Client: An alanine in a loop of my target, a PaaI family thioesterase from Phascolarctobacterium, sits against both the framework and CDR2 of my starting nanobody.

The target is: MMTNEEIKIYLNERCLANEFAKNCGMRIEAVKEHGIVMSMPITKALTNIYGIAHGGSLTTLADTCIGLTCFVFGKRVVTINMTMNFLKGLKEGERAVATSKILHKGHSTFMGEAVITNAAGELMAKCSGTFFVIGENKDLTEHW

The nanobody is: EVQLVESGGGLVQAGGSLRLSCVASGISLDDSSTAWYRQPPGNERDWVATILADVIFYADSVKGRFTVSRDNAKNTLYLQMNSLEPEDTATYYCWDQEDDIWGQGTLVTVSS

A model of the two together, with the target as the first chain:
């Protein structure tokens, strides 16, 4: 059984190595019971016309955070829906920090949340979503 | 009821070290997001560091000099401050994000 630290390394090396994730600069910061912590720097490329984090950029972080949490549960998933509430803007140069939890683990679906803060812990956005199971994670037995 | 109590402040010469403690009750620090802030005399509170699960974030001004650690058995958060500078003089507070609770603070004075 892999430790939380080993899972973190695995996720960073195998799941976030694709070009999209690299271009966003997403990384796994921690694996905790039934959730993960991810971060993403708000680079100029990720800002909107007002100079704050683009809503799509934060949505990407939240989607990835919840989806990889399902992956640690041993399931490959695709997104069915997501709802984002954007509460406070993250400026260029800040780091977005997403923390996930799973609200419901069903046979064919997961329901999850992600909370996005800045590095100081201030609430910036909240996400909820439903994810559909398309298979098992071949590289990982269910960790939790 | 959530309570946070800071201790360990005092007078130290520049270049010296101090370790601050924040003892929590009513919450488990293992399950929460907790931060250190400081308020220099006559100035606003500045963020110092945050611990969330096993990840720690530091303000640029303290990276490499300050270290956060947690003792879950004692439900205590520590701030180890090394290479202290007069600009680090401040009242240091811990903050629990979930309940929005502050401790009463502990004064650190760094003399030149």
């Amino acid at each position: 059984m892999m430790t939380n630290e080993e899972i973190k390394i695995y996720l960073n090396e195998r799941c976030l190595a694709n070009e999209f994730a690299k271009n966003c600069g997403m990384r796994i910061e921690a694996v905790k019971e039934h959730g993960i912590v991810m971060s993403m720097p708000i680079t100029k490329a990720l800002t909107n016309i007002y100079g704050i984090a683009h809503g799509g950029s934060l949505t990407t972080l939240a989607d990835t955070c919840i989806g990889l949490t399902c992956f640690v549960f041993g399931k490959r998933v695709v997104t069915i829906n997501m709802t984002m509430n954007f509460l406070k803007g993250l400026k260029e140069g800040e780091r977005a920090v997403a923390t996930s939890k799973i609200l419901h683990k069903g046979h064919s679906t997961f329901m999850g949340e992600a909370v996005i803060t800045n590095a100081a812990g201030e609430l910036m956005a909240k996400c909820s979503g439903t994810f559909f199971v398309i298979g098992e994670n071949k590289d990982l037995t269910e960790h939790w | 009821e959530v309570q946070l109590v800071e201790s360990g402040g005092g007078l130290v010469q520049a270049g010296g070290s101090l370790r601050l403690s924040c003892v929590a009750s009513g919450i488990s620090l293992d399950d929460s997001s907790t931060a250190w802030y400081r308020q220099p005399p006559g100035n606003e509170r500045d963020w110092v560091a945050t611990i969330l699960a096993d990840v720690i974030f530091y303000a640029d001004s303290v990276k490499g000099r300050f270290t956060v650690s947690r003792d879950n058995a004692k439900n205590t958060l520590y701030l180890q401050m090394n290479s202290l500078e007069p600009e680090d003089t401040a009242t240091y507070y811990c903050w629990d994000q979930e309940d929005d609770i502050w401790g009463q603070g502990t004064l650190v004075t760094v003399s030149s």

How do the two meet?

Consultant: That alanine is A119, numbering sequentially along each chain, without an antibody scheme. The binder's W47, T50, F57 and W95 meet the target loop from A119 to G121, while CDR2 also lies across neighboring strands bearing E29, K32, V37 and V97. All structures and outcomes here come from computer prediction, not from measurement. Each trial is compared with the template, the best design up to that point.

Client: What does A35→I/D54→G/F57→W do, in CDR1 and CDR2?

Consultant: It comes out about level in the prediction, so the template stays. W57 keeps the phenylalanine's contacts with the target's V97 and A119 and adds R95. I35 only grazes the target loop, and G54 gives up a faint touch on target A30. Elsewhere, binder Y37 gains a hydrogen bond to the target's A120 backbone and binder E98 a salt bridge to target K32, but A53 loses its contact with that lysine. These changes may cancel.

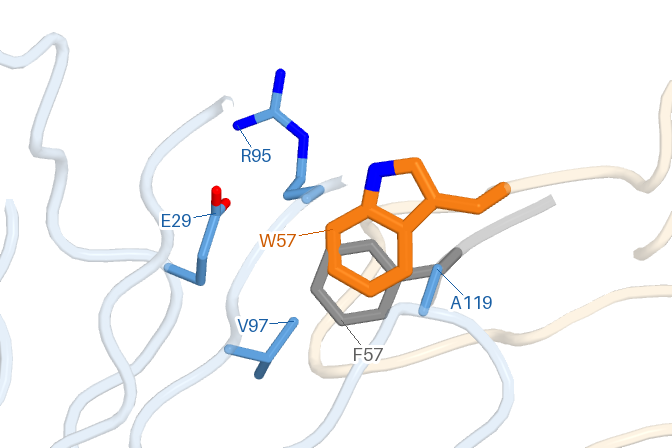
F57→W beside target E29, R95, V97 and A119, with the old side chain gray, the new one orange and target residues blue. Dashes in these pictures mark polar contacts in a single prediction; the text counts only contacts that most of the models share.

Client: And T34→M/A53→G/F57→W?

Consultant: That is a large predicted loss, with no reliable binding pose. T34 in CDR1 has no steady target contact, while A53 in CDR2 rests against target K32 through a methyl group that glycine lacks. Since W57 is tolerated in the previous combination, I suspect the other replacements, but cannot separate them.

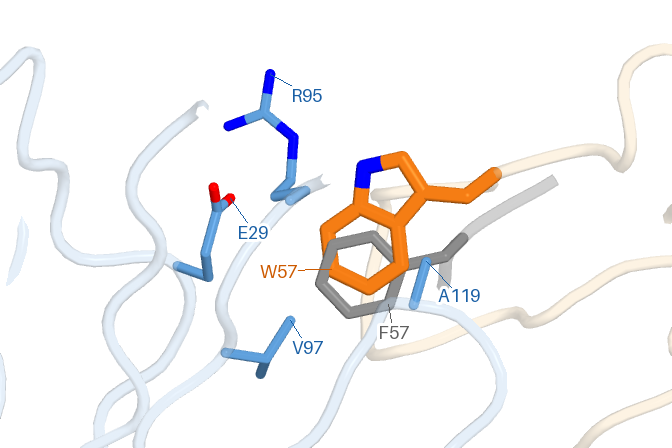
F57→W with target E29, R95, V97 and A119.

Client: What about T50→V/D54→L/V55→N, all in CDR2?

Consultant: The set is predicted to destabilize the complex severely, leaving the nanobody's placement uncertain. Valine resembles threonine in shape but lacks a hydroxyl for the hydrogen bond T50 makes to the target's A119 backbone. The set also makes V55 polar where it lies against target E29, and removes a charge at 54. Any of these could contribute.

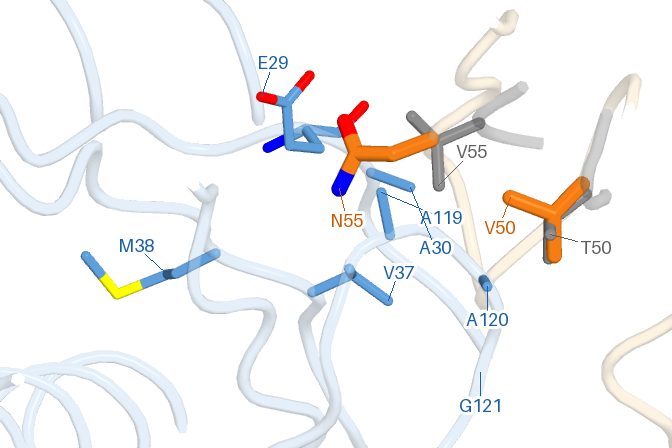
T50→V and V55→N laid onto the template's pose, near target E29, V37, A119 and A120.

Client: How does F57→I fare alone?

Consultant: It comes out far behind in the prediction, without a dependable pose. F57 lies against the target's V97 and A119, bridging strand and loop. Isoleucine is also hydrophobic, so the likely problem is shape: a short, branched chain cannot cover the same area as a flat ring.

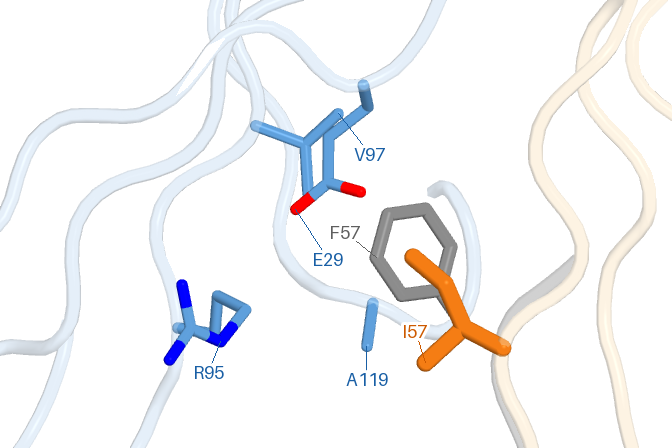
F57→I laid onto the template's pose, with target E29, R95, V97 and A119.

Client: Suppose we take T50→K/A53→R/D54→Y.

Consultant: The predicted loss is large, and no convincing pose emerges. Small residues facing the target's A119 backbone and K32 become long and positively charged, and a bulky ring arrives at 54. Crowding, or repulsion between R53 and target K32, is plausible, though neither is isolated.

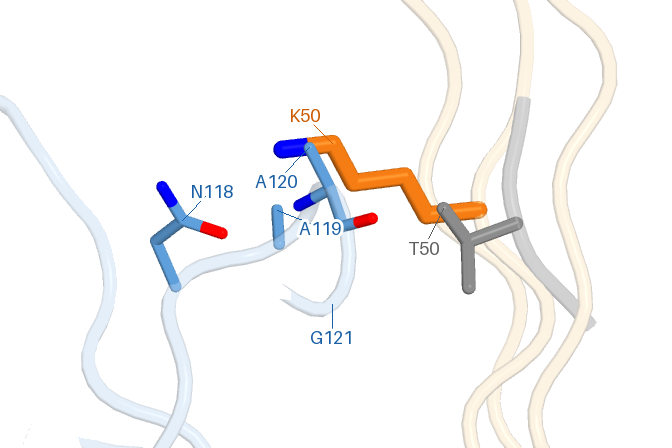
T50→K laid onto the template's pose, beside target N118, A119, A120 and G121.

Client: What happens with L52→N in CDR2?

Consultant: It is predicted to stabilize the complex, and becomes the template. Leucine simply rests on the target's V37. Asparagine keeps that contact and adds a hydrogen bond to target T99, while binder T50 now nestles against target A120. An amide of roughly leucine's size probably suits this spot because the strands offer a hydroxyl beside a hydrophobic patch.

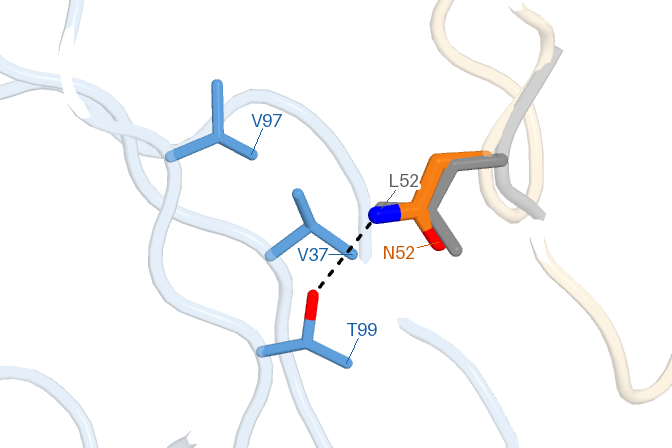
L52→N with target V37, V97 and T99.

Client: With N52 in place, what does T50→R give?

Consultant: A predicted loss, so T50 stays. In this template, threonine hydrogen-bonds to the backbone of target A119 and A120 and sits against A120. Arginine bonds to T117 and the backbone of N118 and A119, and lies along A120 and G121. Those wider contacts do not explain the loss; perhaps confining a long, charged side chain costs more than they return.

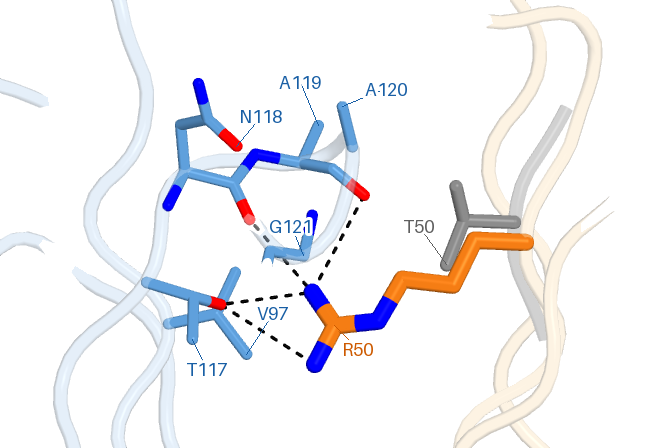
T50→R with target V97, T117, N118, A119, A120 and G121.

Client: And I56→T, also in CDR2?

Consultant: This comes out behind in the prediction. Neither residue touches the target consistently, so contacts offer no explanation. Isoleucine might help support the stretch carrying binder V55 and F57.

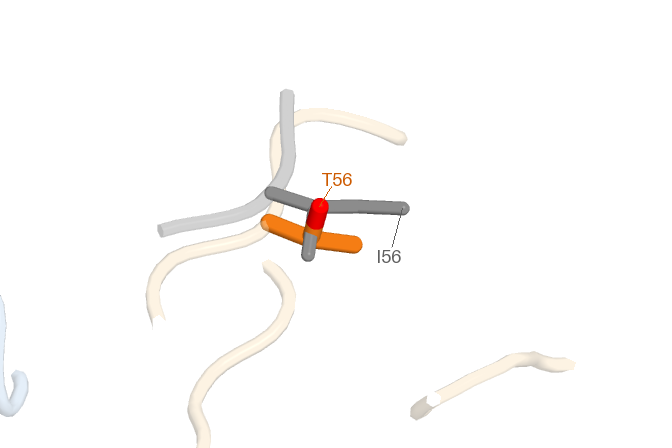
I56→T, with no target residue close enough to be drawn.

Client: How about F57→L?

Consultant: It is predicted to destabilize the complex greatly, and the pose becomes unreliable. Leucine branches farther from the backbone than isoleucine, yet it too is a poor substitute against the target's V97 and A119. That strengthens the inference that the ring matters.

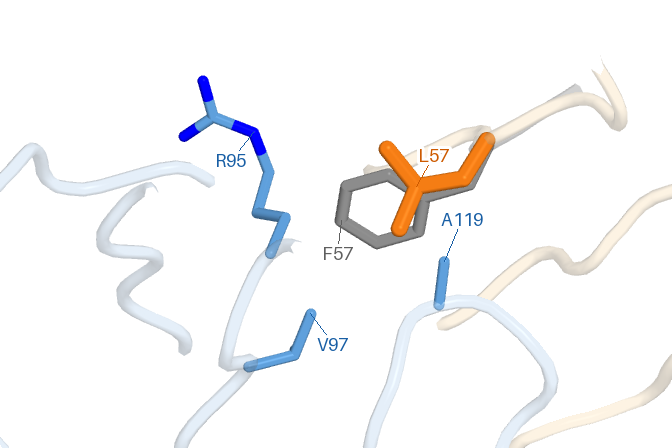
F57→L with target R95, V97 and A119.

Client: What follows from T50→I?

Consultant: A large predicted loss, with no trustworthy placement. Isoleucine keeps threonine's branching but adds bulk and cannot hydrogen-bond to the backbone of target A119 or A120. Arginine, which can donate hydrogen bonds, loses less, suggesting that the loop prefers a donor here, ideally a small one.

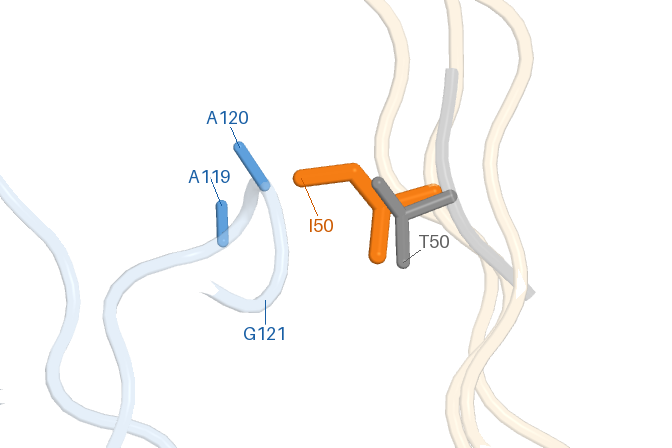
T50→I laid onto the template's pose, beside target A119, A120 and G121.

Client: Where does N52→R/V55→P/F57→L land?

Consultant: Far behind in the prediction, lacking a credible pose. F57→L is damaging by itself and could account for this. Arginine also displaces the compact amide bonded to target T99, and proline constrains the binder's backbone near target E29, but their separate effects are unknown.

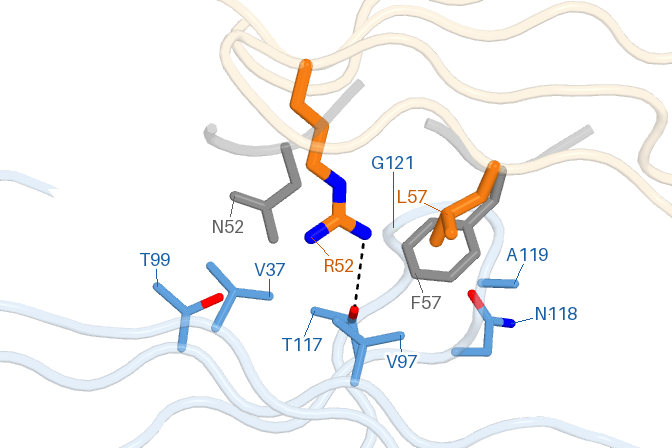
N52→R and F57→L with target V37, V97, T99, T117 and A119.

Client: What about D31→W/T50→M/N52→H, spanning CDR1 and CDR2?

Consultant: Together they bring a steep predicted loss and no settled pose. Methionine removes the hydroxyl facing the target loop, histidine changes the geometry opposite target T99, and tryptophan adds bulk where binder D31 only brushes target K32. Disrupted hydrogen bonding is a reasonable guess, without singling out one replacement.

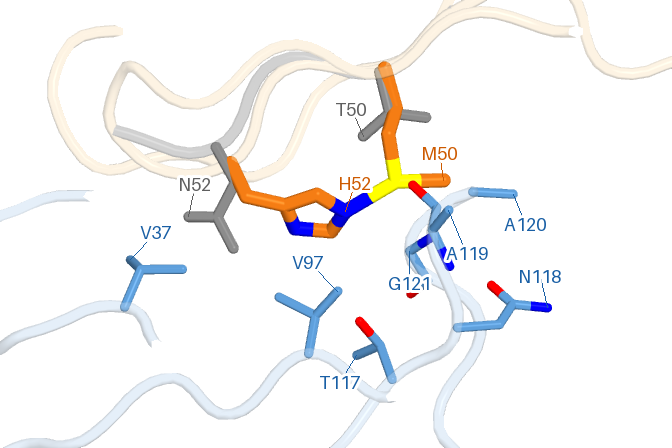
N52→H and T50→M laid onto the template's pose, near target V37, V97, T117, A119 and A120.

Client: And F57→Q?

Consultant: It is predicted to destabilize the complex markedly. Glutamine still reaches target A119 but loses V97. New hydrogen bonds, from the binder's D31 backbone to target K32 and from binder Y37 to the target's A120 backbone, do not compensate. A flexible polar chain seems ill suited to covering that valine.

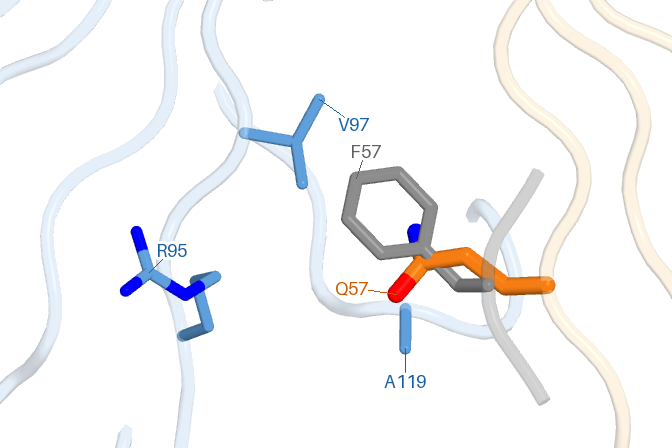
F57→Q with target R95, V97 and A119.

Client: How does A53→V/V55→Y/F57→I do?

Consultant: The combination falls far behind in the prediction, with no clear pose. It enlarges the residues facing target K32 and E29 while removing the ring over V97 and A119. Because F57→I alone already causes a large loss in the starting design, this says little about V53 or Y55.

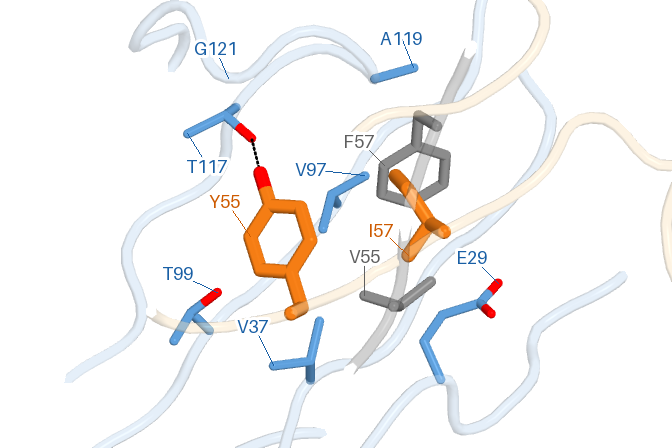
V55→Y and F57→I with target E29, V37, V97 and A119.

Client: What does S32→R/S33→I/A53→V give?

Consultant: A predicted gain, and it becomes the template. Where alanine meets only target K32, V53 fits against A30, K32 and V37. In CDR1, neither serine has a steady contact; binder R32 still has none, while I33 lightly touches the target's T99, T117 and G121. Fuller hydrophobic packing by V53 is a plausible cause, but no trial isolates it.

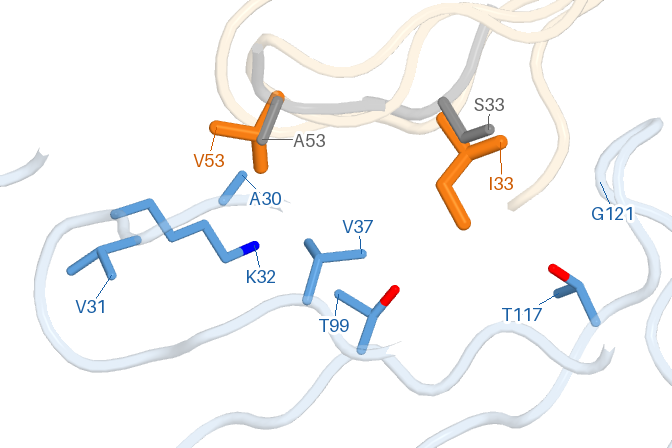
A53→V and S33→I with target A30, K32, V37, T99, T117 and G121.

Client: Which design is best overall?

Consultant: The one carrying S32→R/S33→I/L52→N/A53→V. It comes out far ahead of the start in the prediction, with a confidently modelled interface.

Its sequence is: EVQLVESGGGLVQAGGSLRLSCVASGISLDDRITAWYRQPPGNERDWVATINVDVIFYADSVKGRFTVSRDNAKNTLYLQMNSLEPEDTATYYCWDQEDDIWGQGTLVTVSS

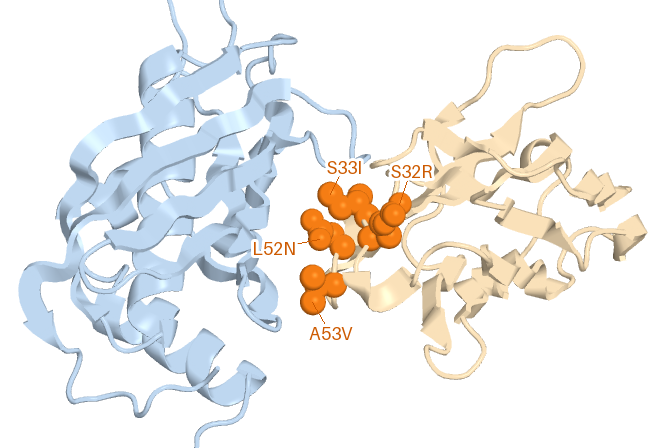
The whole final complex, with the target pale blue, the binder pale orange and side chains that differ from the start as orange spheres.

Client: So what does this target want from a binder?

Consultant: The predictions favor an interface centered on CDR2. At binder position 57, they favor an aromatic ring over target V97 and A119: phenylalanine, or possibly tryptophan, which is tolerated in one combination. At 50, they favor a small hydrogen-bond donor, threonine, which in the best design bonds to the target's A120 backbone. At 52, asparagine serves both target V37 and T99.

Valine at 53 fits against target A30, K32 and V37, though its gain is shared with binder R32 and I33. Binder V55 on target E29, W47 on A119 and A120, and W95 on G121 complete the interface, but none is tested alone.

The predictions argue against isoleucine, leucine or glutamine at 57, isoleucine or arginine at 50, and threonine at 56, even though that position makes no steady contact. They also caution against chasing extra hydrogen bonds at the expense of a close fit.